# Designing a minibinder against an Edaphobacter Aha1-like domain

The starting design was a 74-residue, three-helix minibinder against an Activator of Hsp90 ATPase homologue 1/2-like C-terminal domain-containing protein from Edaphobacter. All structures and effects on binding here were judged from computed models, and none was measured.

Target: MAAVVEQAEGKGLKLELTRVIKASRERVFDVWTRPEFVRQWFGGEVRPCSRAEADPRAGGTYLFEMTGTTGGSGTDVSTSRVTGRYVTVNPFDLLVFTWCGDWNPTEESLVTVALRDVDGGTEIKLTQERFATEASRDAHRNGWTGPLDKLVRFAETK

Starting design: MSEIDRKVEEVKPYAPMIFAMGGSREVREAIVELLEAYEEYKAARRAGSPEAEEKLRRVVEAYERFREELEKYQ

Modelled complex:
Amino acid sequence: MAAVVEQAEGKGLKLELTRVIKASRERVFDVWTRPEFVRQWFGGEVRPCSRAEADPRAGGTYLFEMTGTTGGSGTDVSTSRVTGRYVTVNPFDLLVFTWCGDWNPTEESLVTVALRDVDGGTEIKLTQERFATEASRDAHRNGWTGPLDKLVRFAETK
Amino acid sequence: MSEIDRKVEEVKPYAPMIFAMGGSREVREAIVELLEAYEEYKAARRAGSPEAEEKLRRVVEAYERFREELEKYQ
Repeated sequence: MAAVVEQAEGKGLKLELTRVIKASRERVFDVWTRPEFVRQWFGGEVRPCSRAEADPRAGGTYLFEMTGTTGGSGTDVSTSRVTGRYVTVNPFDLLVFTWCGDWNPTEESLVTVALRDVDGGTEIKLTQERFATEASRDAHRNGWTGPLDKLVRFAETK
Repeated sequence: MSEIDRKVEEVKPYAPMIFAMGGSREVREAIVELLEAYEEYKAARRAGSPEAEEKLRRVVEAYERFREELEKYQ
């Protein structure tokens, strides 16, 4: 029991990632909130997005699924799911939503996506906080890399 | 439960997330190697095998490699 005391107070556990995207804030915001666009960038190389549903308004929910191989050399197919609720939806500046992956259903983290105009396009600043462990924070920091690179390419291609 | 057992059990639940969201090929390969080494070590330990110490060394090395790969991206 004593070791778990710090998990409830994991407020220092957060990540921050930044990208500059050669597209308007409106385009970038749409890429994050329209399910048909989310399907194009969410997920990884071995488990791309297979389902996206979103009601992007305060109190609305979302569900994204990623389906593909399980890793290693096998060909087995598996699905992972992220669910959550929008806390703030402020077009075209700010999204805040909760994040719960089915791999650790007792951990609920908070994602903030902030957009601002910069020379050359839109700066996206993604933060995620309220991780229960450093392992979770580190895994998510690494995990965002692929999807965010796909998002940049997708947003810039239209 | 040893220190390495705690470390591996802490990261094990996130293997599905690493595959689902991405992470580099290097990270995906590293966590697979780590988990395979860990299962082999546990089996050797359970059997009382003289190979358990060597397999433990492999787990420690795989864990350190996994952490190195995981921390390369910000």

Binder helix 1 ran across the site. Its Tyr14, Pro16 and Met17 gathered around target Trp103, Phe19 lay against target Arg47, and Ala20 made a backbone hydrogen bond with target Gly44. From helix 2, Arg28 formed a salt bridge with target Glu45. From helix 3, Arg67 paired with target Asp138, and Leu70 rested on target Asp138 and Asn142.

## Design 1: F19Y, E53A, Y73N

These changes were together predicted to be beneficial. In helix 1, Tyr19 kept phenylalanine's contacts with target Arg47 and Thr70 but left Gly71. Position 53 stayed off the interface, and Asn73 only grazed target Asn142. New hydrogen bonds to target Ser80 and Asn142 and a salt bridge from binder Arg25 to target Glu45 may have helped, though no single change can be credited. This became the current lead.

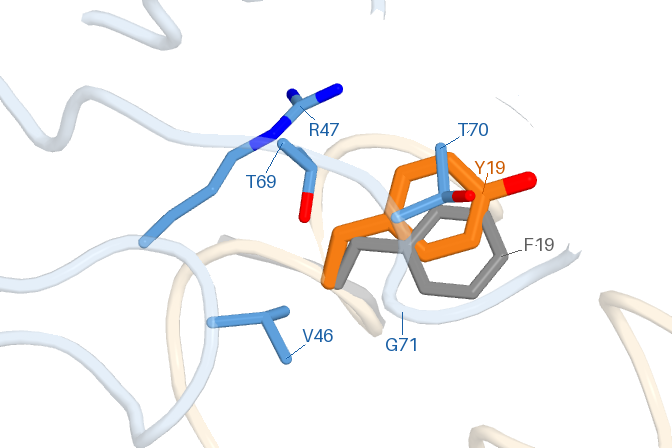
F19Y beside target Arg47, Thr70 and Gly71, with the old side chain gray, the new one orange and target residues blue. The close-ups each come from a single predicted structure, whose polar contacts are dashed; some don't hold up in repeat predictions, and the text doesn't count them.

## Design 2: M17L, R25E, E36D, A52E

This set was predicted to stabilize the complex and was carried forward. Leu17 met the same target residues as methionine had: Trp103, Ala139 and His140. Binder Met21 gained target Met66 and Pro147, and the backbone bond to target Asn142 moved from binder Ser24 to Gly23. In helix 2, R25E gave up the Glu45 salt bridge and E36D the bonds to target Ser73, so those seemed dispensable. Position 52 made no lasting contact.

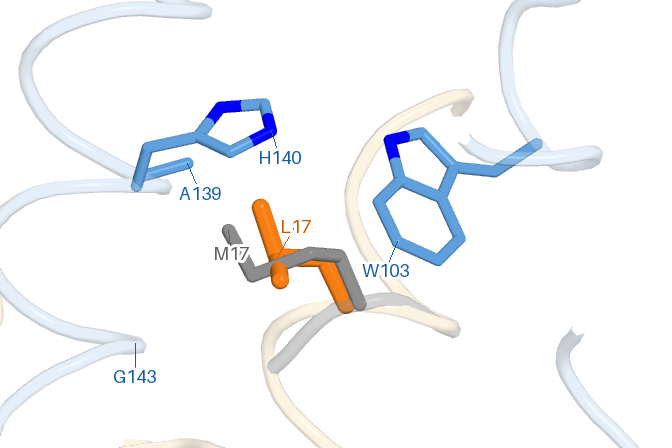
M17L among target Trp103, Ala139, His140 and Gly143.

## Design 3: P13Y

P13Y was computed to be strongly unfavorable. Proline, in helix 1, had only brushed target Trp103, and tyrosine only brushed Asn104. However, binder Pro16 lost target Trp103, while Tyr19 and Ala20 lost target Arg47. Proline may have mattered by shaping the helix so that its neighbors could reach the target.

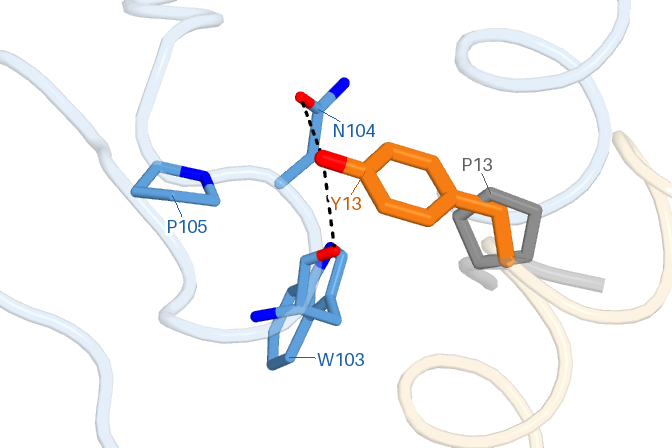
P13Y near target Trp103, Asn104 and Pro105.

## Design 4: R28I, L70S

The pair was predicted to destabilize the complex greatly. Ile28 still lay against target Val46, as arginine had. Ser70 kept only a faint touch on target Asn142, losing leucine's backbone bond there and its packing on Asp138. Binder Arg67 also lost its salt bridge. Small, polar serine plausibly left helix 3 poorly seated, although R28I could share the blame.

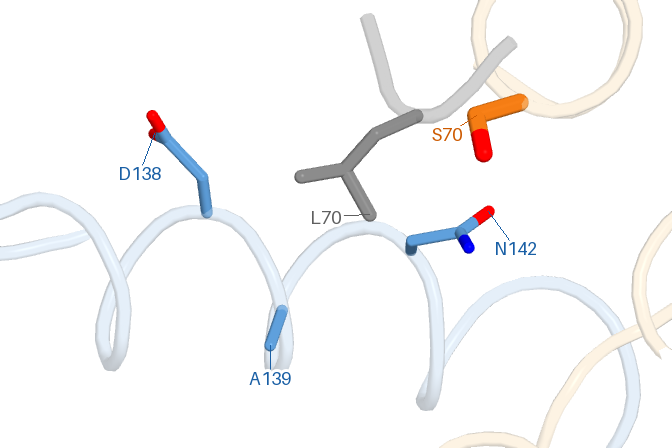
L70S beside target Asp138, Ala139 and Asn142.

## Design 5: F66Y

On its own, F66Y was predicted to be beneficial, giving a new current lead. Phenylalanine in helix 3 had no persistent target contact, and tyrosine just reached target Ala139. A hydroxyl can suit the partly exposed rim of an interface, but so faint a contact did not explain the gain.

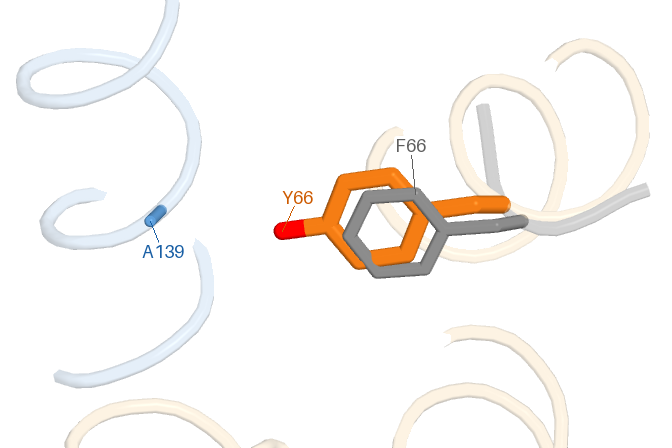
F66Y near target Ala139.

## Design 6: L17M

Restoring methionine was predicted to be deleterious, so leucine stayed. Both side chains contacted target Trp103, Ala139 and His140. Despite some new contacts elsewhere, binder Gly23 and Leu70 lost their backbone bonds to target Asn142, and Met21 traded target Met66 for Trp144. Branched, less flexible leucine may have positioned the helix better, which suggests that M17L contributed to design 2.

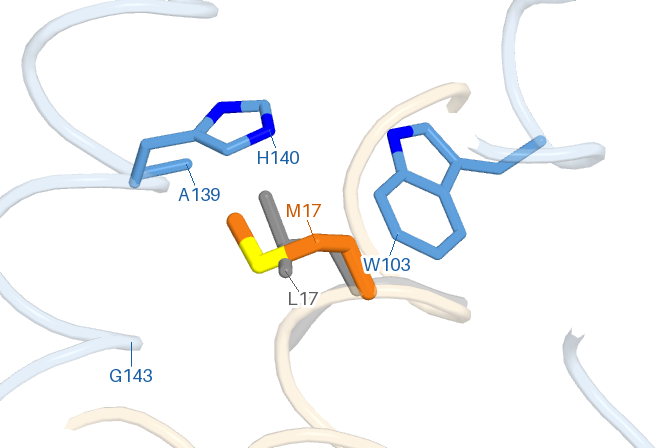
L17M among target Trp103, Ala139, His140 and Gly143.

## Design 7: Y19E, G23A

These two changes were computed to be favorable, and the design became the current lead. Where tyrosine had rested against target Arg47 and Thr70, Glu19 formed a salt bridge with Arg47. Ala23, in the loop after helix 1, kept glycine's backbone bond to target Asn142. Charge pairing and a stiffer loop were both plausible reasons, and neither was tested alone.

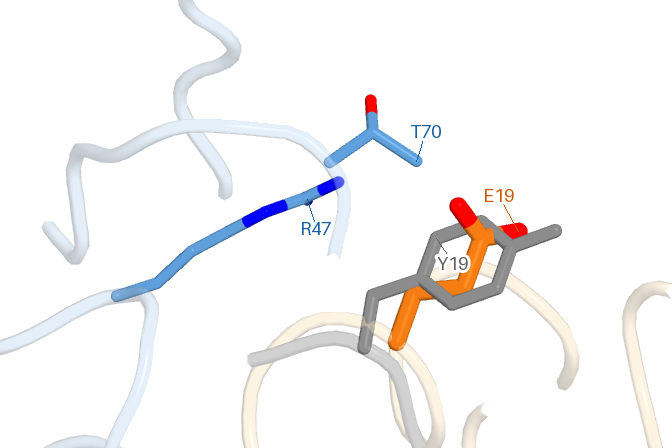
Y19E beside target Arg47 and Thr70.

## Design 8: P13V, A23Q, L70H, Q74R

The combination was predicted to be highly deleterious. Val13 gained contact with target Asn104, and His70 still lay on target Asp138 and Asn142, but positions 23 and 70 both lost their backbone bonds to Asn142. At the binder's C-terminus, Arg74 lost glutamine's hydrogen bond to target Arg141, perhaps through charge repulsion. Any of the four could have contributed.

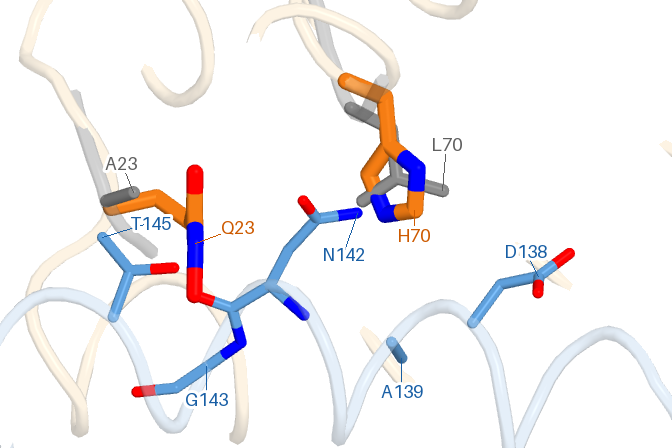
L70H and A23Q around target Asp138, Ala139, Asn142 and Gly143.

## Design 9: L17W, E19V

A large destabilization of the complex was predicted for this pair. Trp17 kept leucine's contacts, reached target Trp99 and Gly143, and hydrogen-bonded to the backbone of target Ala139. Val19 touched target Arg47 but could not form glutamate's salt bridge. The added contacts did not rescue the design, possibly because the indole was too bulky or the lost charge mattered more.

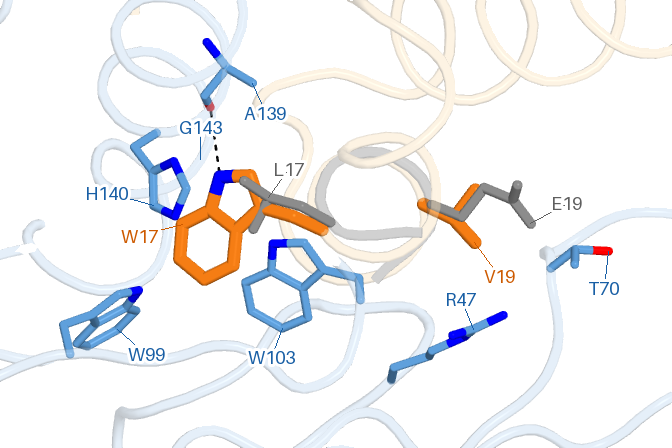
L17W and E19V with target Arg47, Trp99, Trp103, Ala139 and His140.

## Design 10: A20L, R28Y

These changes were computed to be very unfavorable. Leu20 retained alanine's contacts with target Gly44, Arg47 and Met66 and added Ser80. Tyr28 gave up arginine's salt bridge with target Glu45 and its contact with Val46, bonding to the Gly71 backbone instead. Both backbone bonds to target Asn142 disappeared. Extra bulk at 20 or the missing charge at 28 could have unsettled the fit.

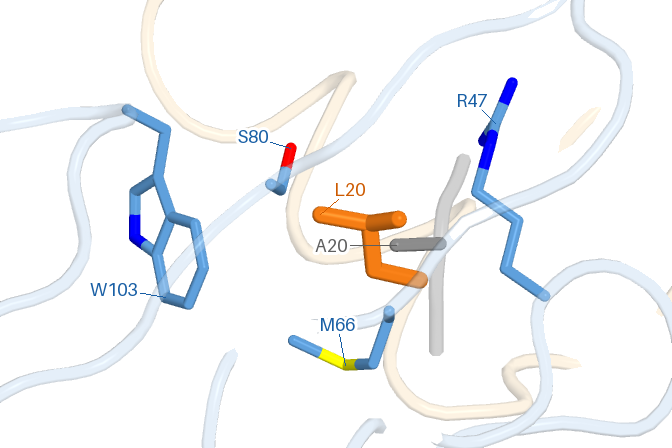
A20L among target Arg47, Met66, Ser80 and Trp103.

## Design 11: Y14R, A20F

This pair was predicted to be severely deleterious, and no reliable bound arrangement emerged. Binder Tyr14 had covered target Trp103, Glu107, Ala135 and Ser136 and hydrogen-bonded to Asn104, a role that flexible arginine might fill poorly. Phenylalanine may also have been too large where Ala20 approached the target backbone.

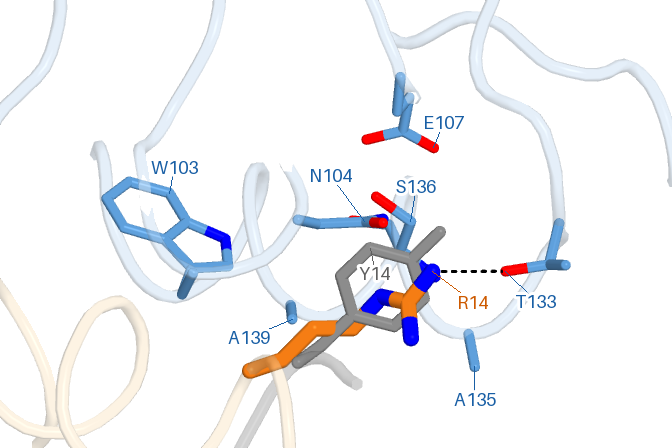
Y14R near target Trp103, Asn104, Glu107, Ala135 and Ser136.

## Design 12: Y14P, I18F, R67Q, Q74E

The set was predicted to destabilize the complex heavily, and the binder adopted a different pose. Pro14 kept only a trace of tyrosine's contact with target Trp103, and Phe18 left target Ala139. Neutral Gln67 lost the salt bridge with target Asp138, while Glu74 lost target Arg141 despite their opposite charges. With the whole binder displaced, the individual effects could not be separated.

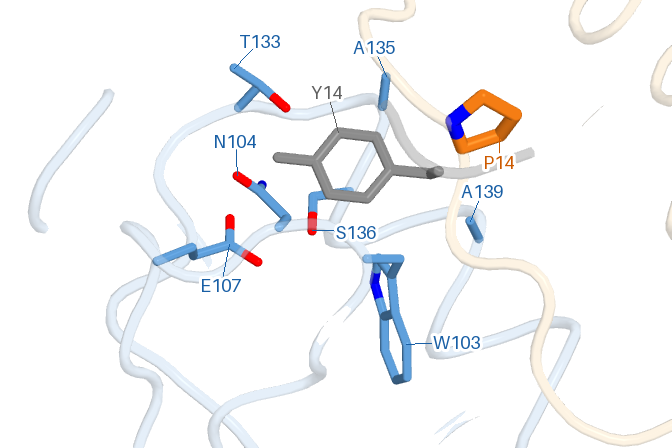
Y14P near target Trp103, Asn104, Glu107, Ala135 and Ser136.

## Design 13: L17A, R28N, R67E

These three were computed to be strongly unfavorable, and the model could not place the binder with confidence. Each helix had given something up. Ala17 probably underfilled the space beside target Trp103, Asn28 lacked the charge to pair with target Glu45, and Glu67 would be expected to repel target Asp138.

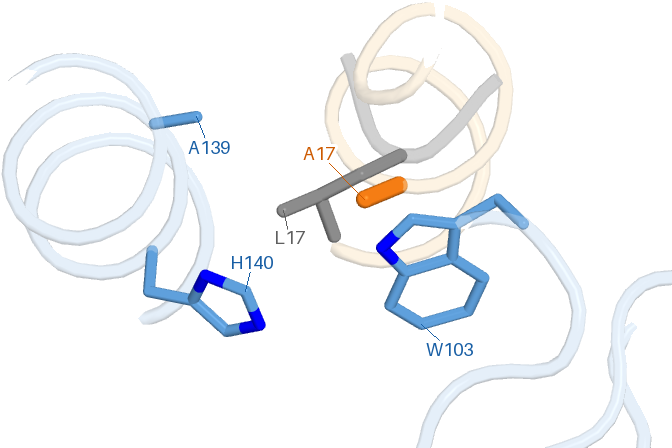
L17A beside target Trp103, Ala139 and His140.

## Design 14: P13I, L17R, L70V

The predicted effect was highly deleterious, and the pose shifted. Arg17 left target Ala139 and His140 for polar bonds with Thr79, Ser80 and Asp102, coming near the like-charged Arg47. Binder Glu19 lost its salt bridge and Ala20 its backbone bond. Ile13, like proline, only brushed target Trp103, and the shorter Val70 only skimmed target Asn142. Arginine's preference for polar partners may have pulled helix 1 out of place.

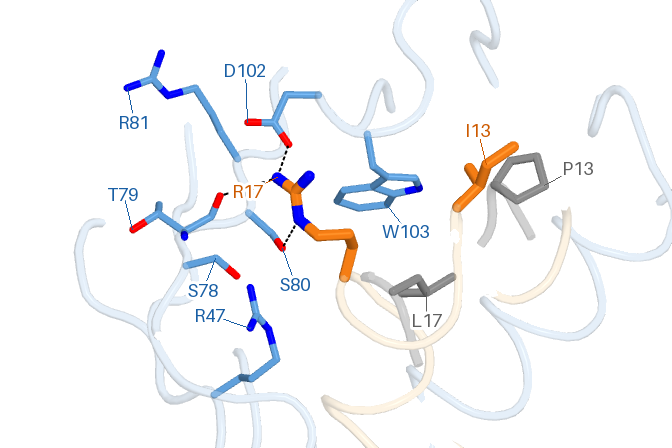
L17R and P13I with target Arg47, Thr79, Ser80, Asp102 and Trp103.

## Design 15: E10I, E19D, A20K, R67H

This combination was predicted to destabilize the complex greatly, leaving its geometry uncertain. Binder Glu10 had only grazed target Ala135, so the other changes were likelier causes. Asp19 shortened the reach toward target Arg47, Lys20 put a long positive side chain near that same arginine, and mostly neutral His67 was a poor substitute as a partner for target Asp138.

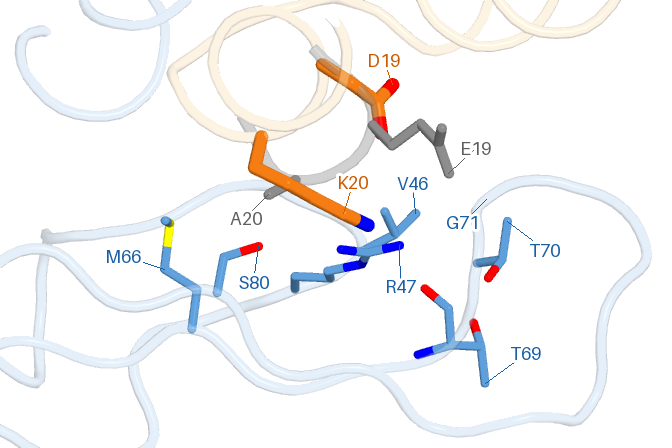
A20K and E19D, laid onto the current lead's pose, near target Arg47, Met66, Thr70 and Ser80.

## Design 16: L17Y, E19N, A20Q, L70F

Together these were computed to be very unfavorable, again without a trustworthy pose. Asn19 removed the charge facing target Arg47. The other three enlarged side chains that had sat against the target: 17 by Trp103, 20 by Met66 and 70 by Asn142. Crowding was a reasonable guess, with no dependable contacts to confirm it.

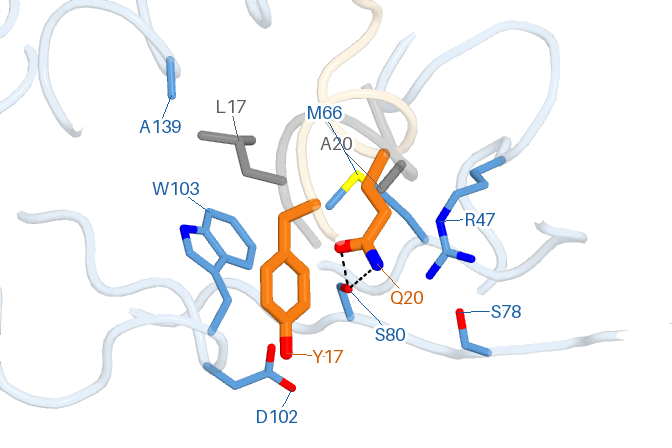
A20Q and L17Y near target Arg47, Met66, Ser80, Trp103 and Ala139.

## Design 17: L17M, A23G, Q74A

These changes were predicted to be strongly deleterious. Met17 kept leucine's target partners, but Gly23 lost the backbone bond to target Asn142, and Ala74 touched target Arg141 without glutamine's hydrogen bond. Binder Pro16, Ile18 and Arg28 also lost packing contacts. L17M alone had cost less in design 6, so the looser loop or trimmed terminus may have added to the damage.

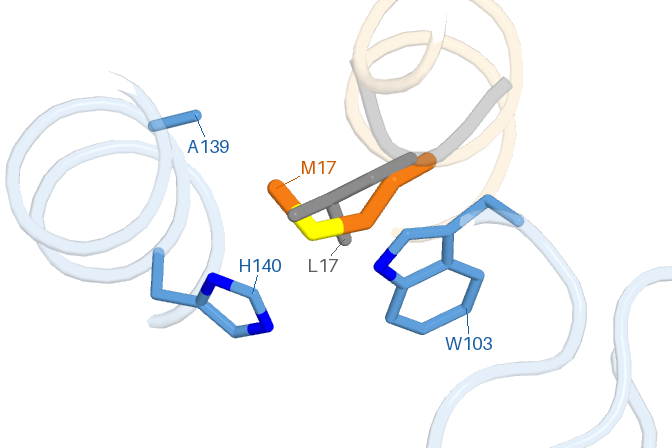
L17M beside target Trp103, Ala139 and His140.

## The best design and what the target wants

Design 7 was the best overall, predicted to be far more favorable than the start and with a confidently modelled interface. It carried M17L, F19E, G23A, R25E, E36D, A52E, E53A, F66Y and Y73N.

Final design: MSEIDRKVEEVKPYAPLIEAMGASEEVREAIVELLDAYEEYKAARRAGSPEEAEKLRRVVEAYERYREELEKNQ

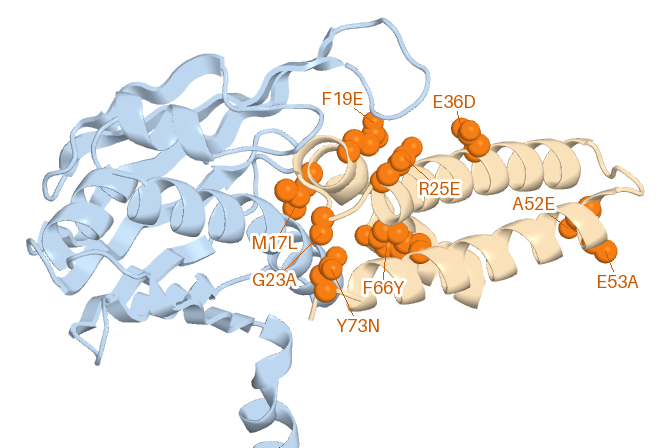
The whole final complex, with the target pale blue, the binder pale orange and side chains that differ from the start as orange spheres.

The predictions favored a mid-sized hydrophobic residue at binder position 17, against target Trp103, Ala139 and His140. Single changes supported leucine over methionine there, along with proline over tyrosine at 13 and tyrosine over phenylalanine at 66.

The remaining preferences rested on grouped changes and modelled contacts. Helix 1 of the binder did best with aromatic Tyr14 by target Trp103 and Asn104, small Ala20 by target Gly44, and hydrophobic Met21 by target Met66 and Pro147. Three charge pairs framed the site: binder Glu19 with target Arg47, binder Arg28 with target Glu45, and binder Arg67 with target Asp138. Binder Ala23 and Leu70 held target Asn142 through backbone bonds, while Gln74 hydrogen-bonded to target Arg141.

The predictions argued against enlarging binder position 20, making 17 tiny, aromatic or charged, replacing Tyr14 or Leu70, and removing those paired charges. Extra contacts from a bigger side chain were no guarantee of a better predicted fit.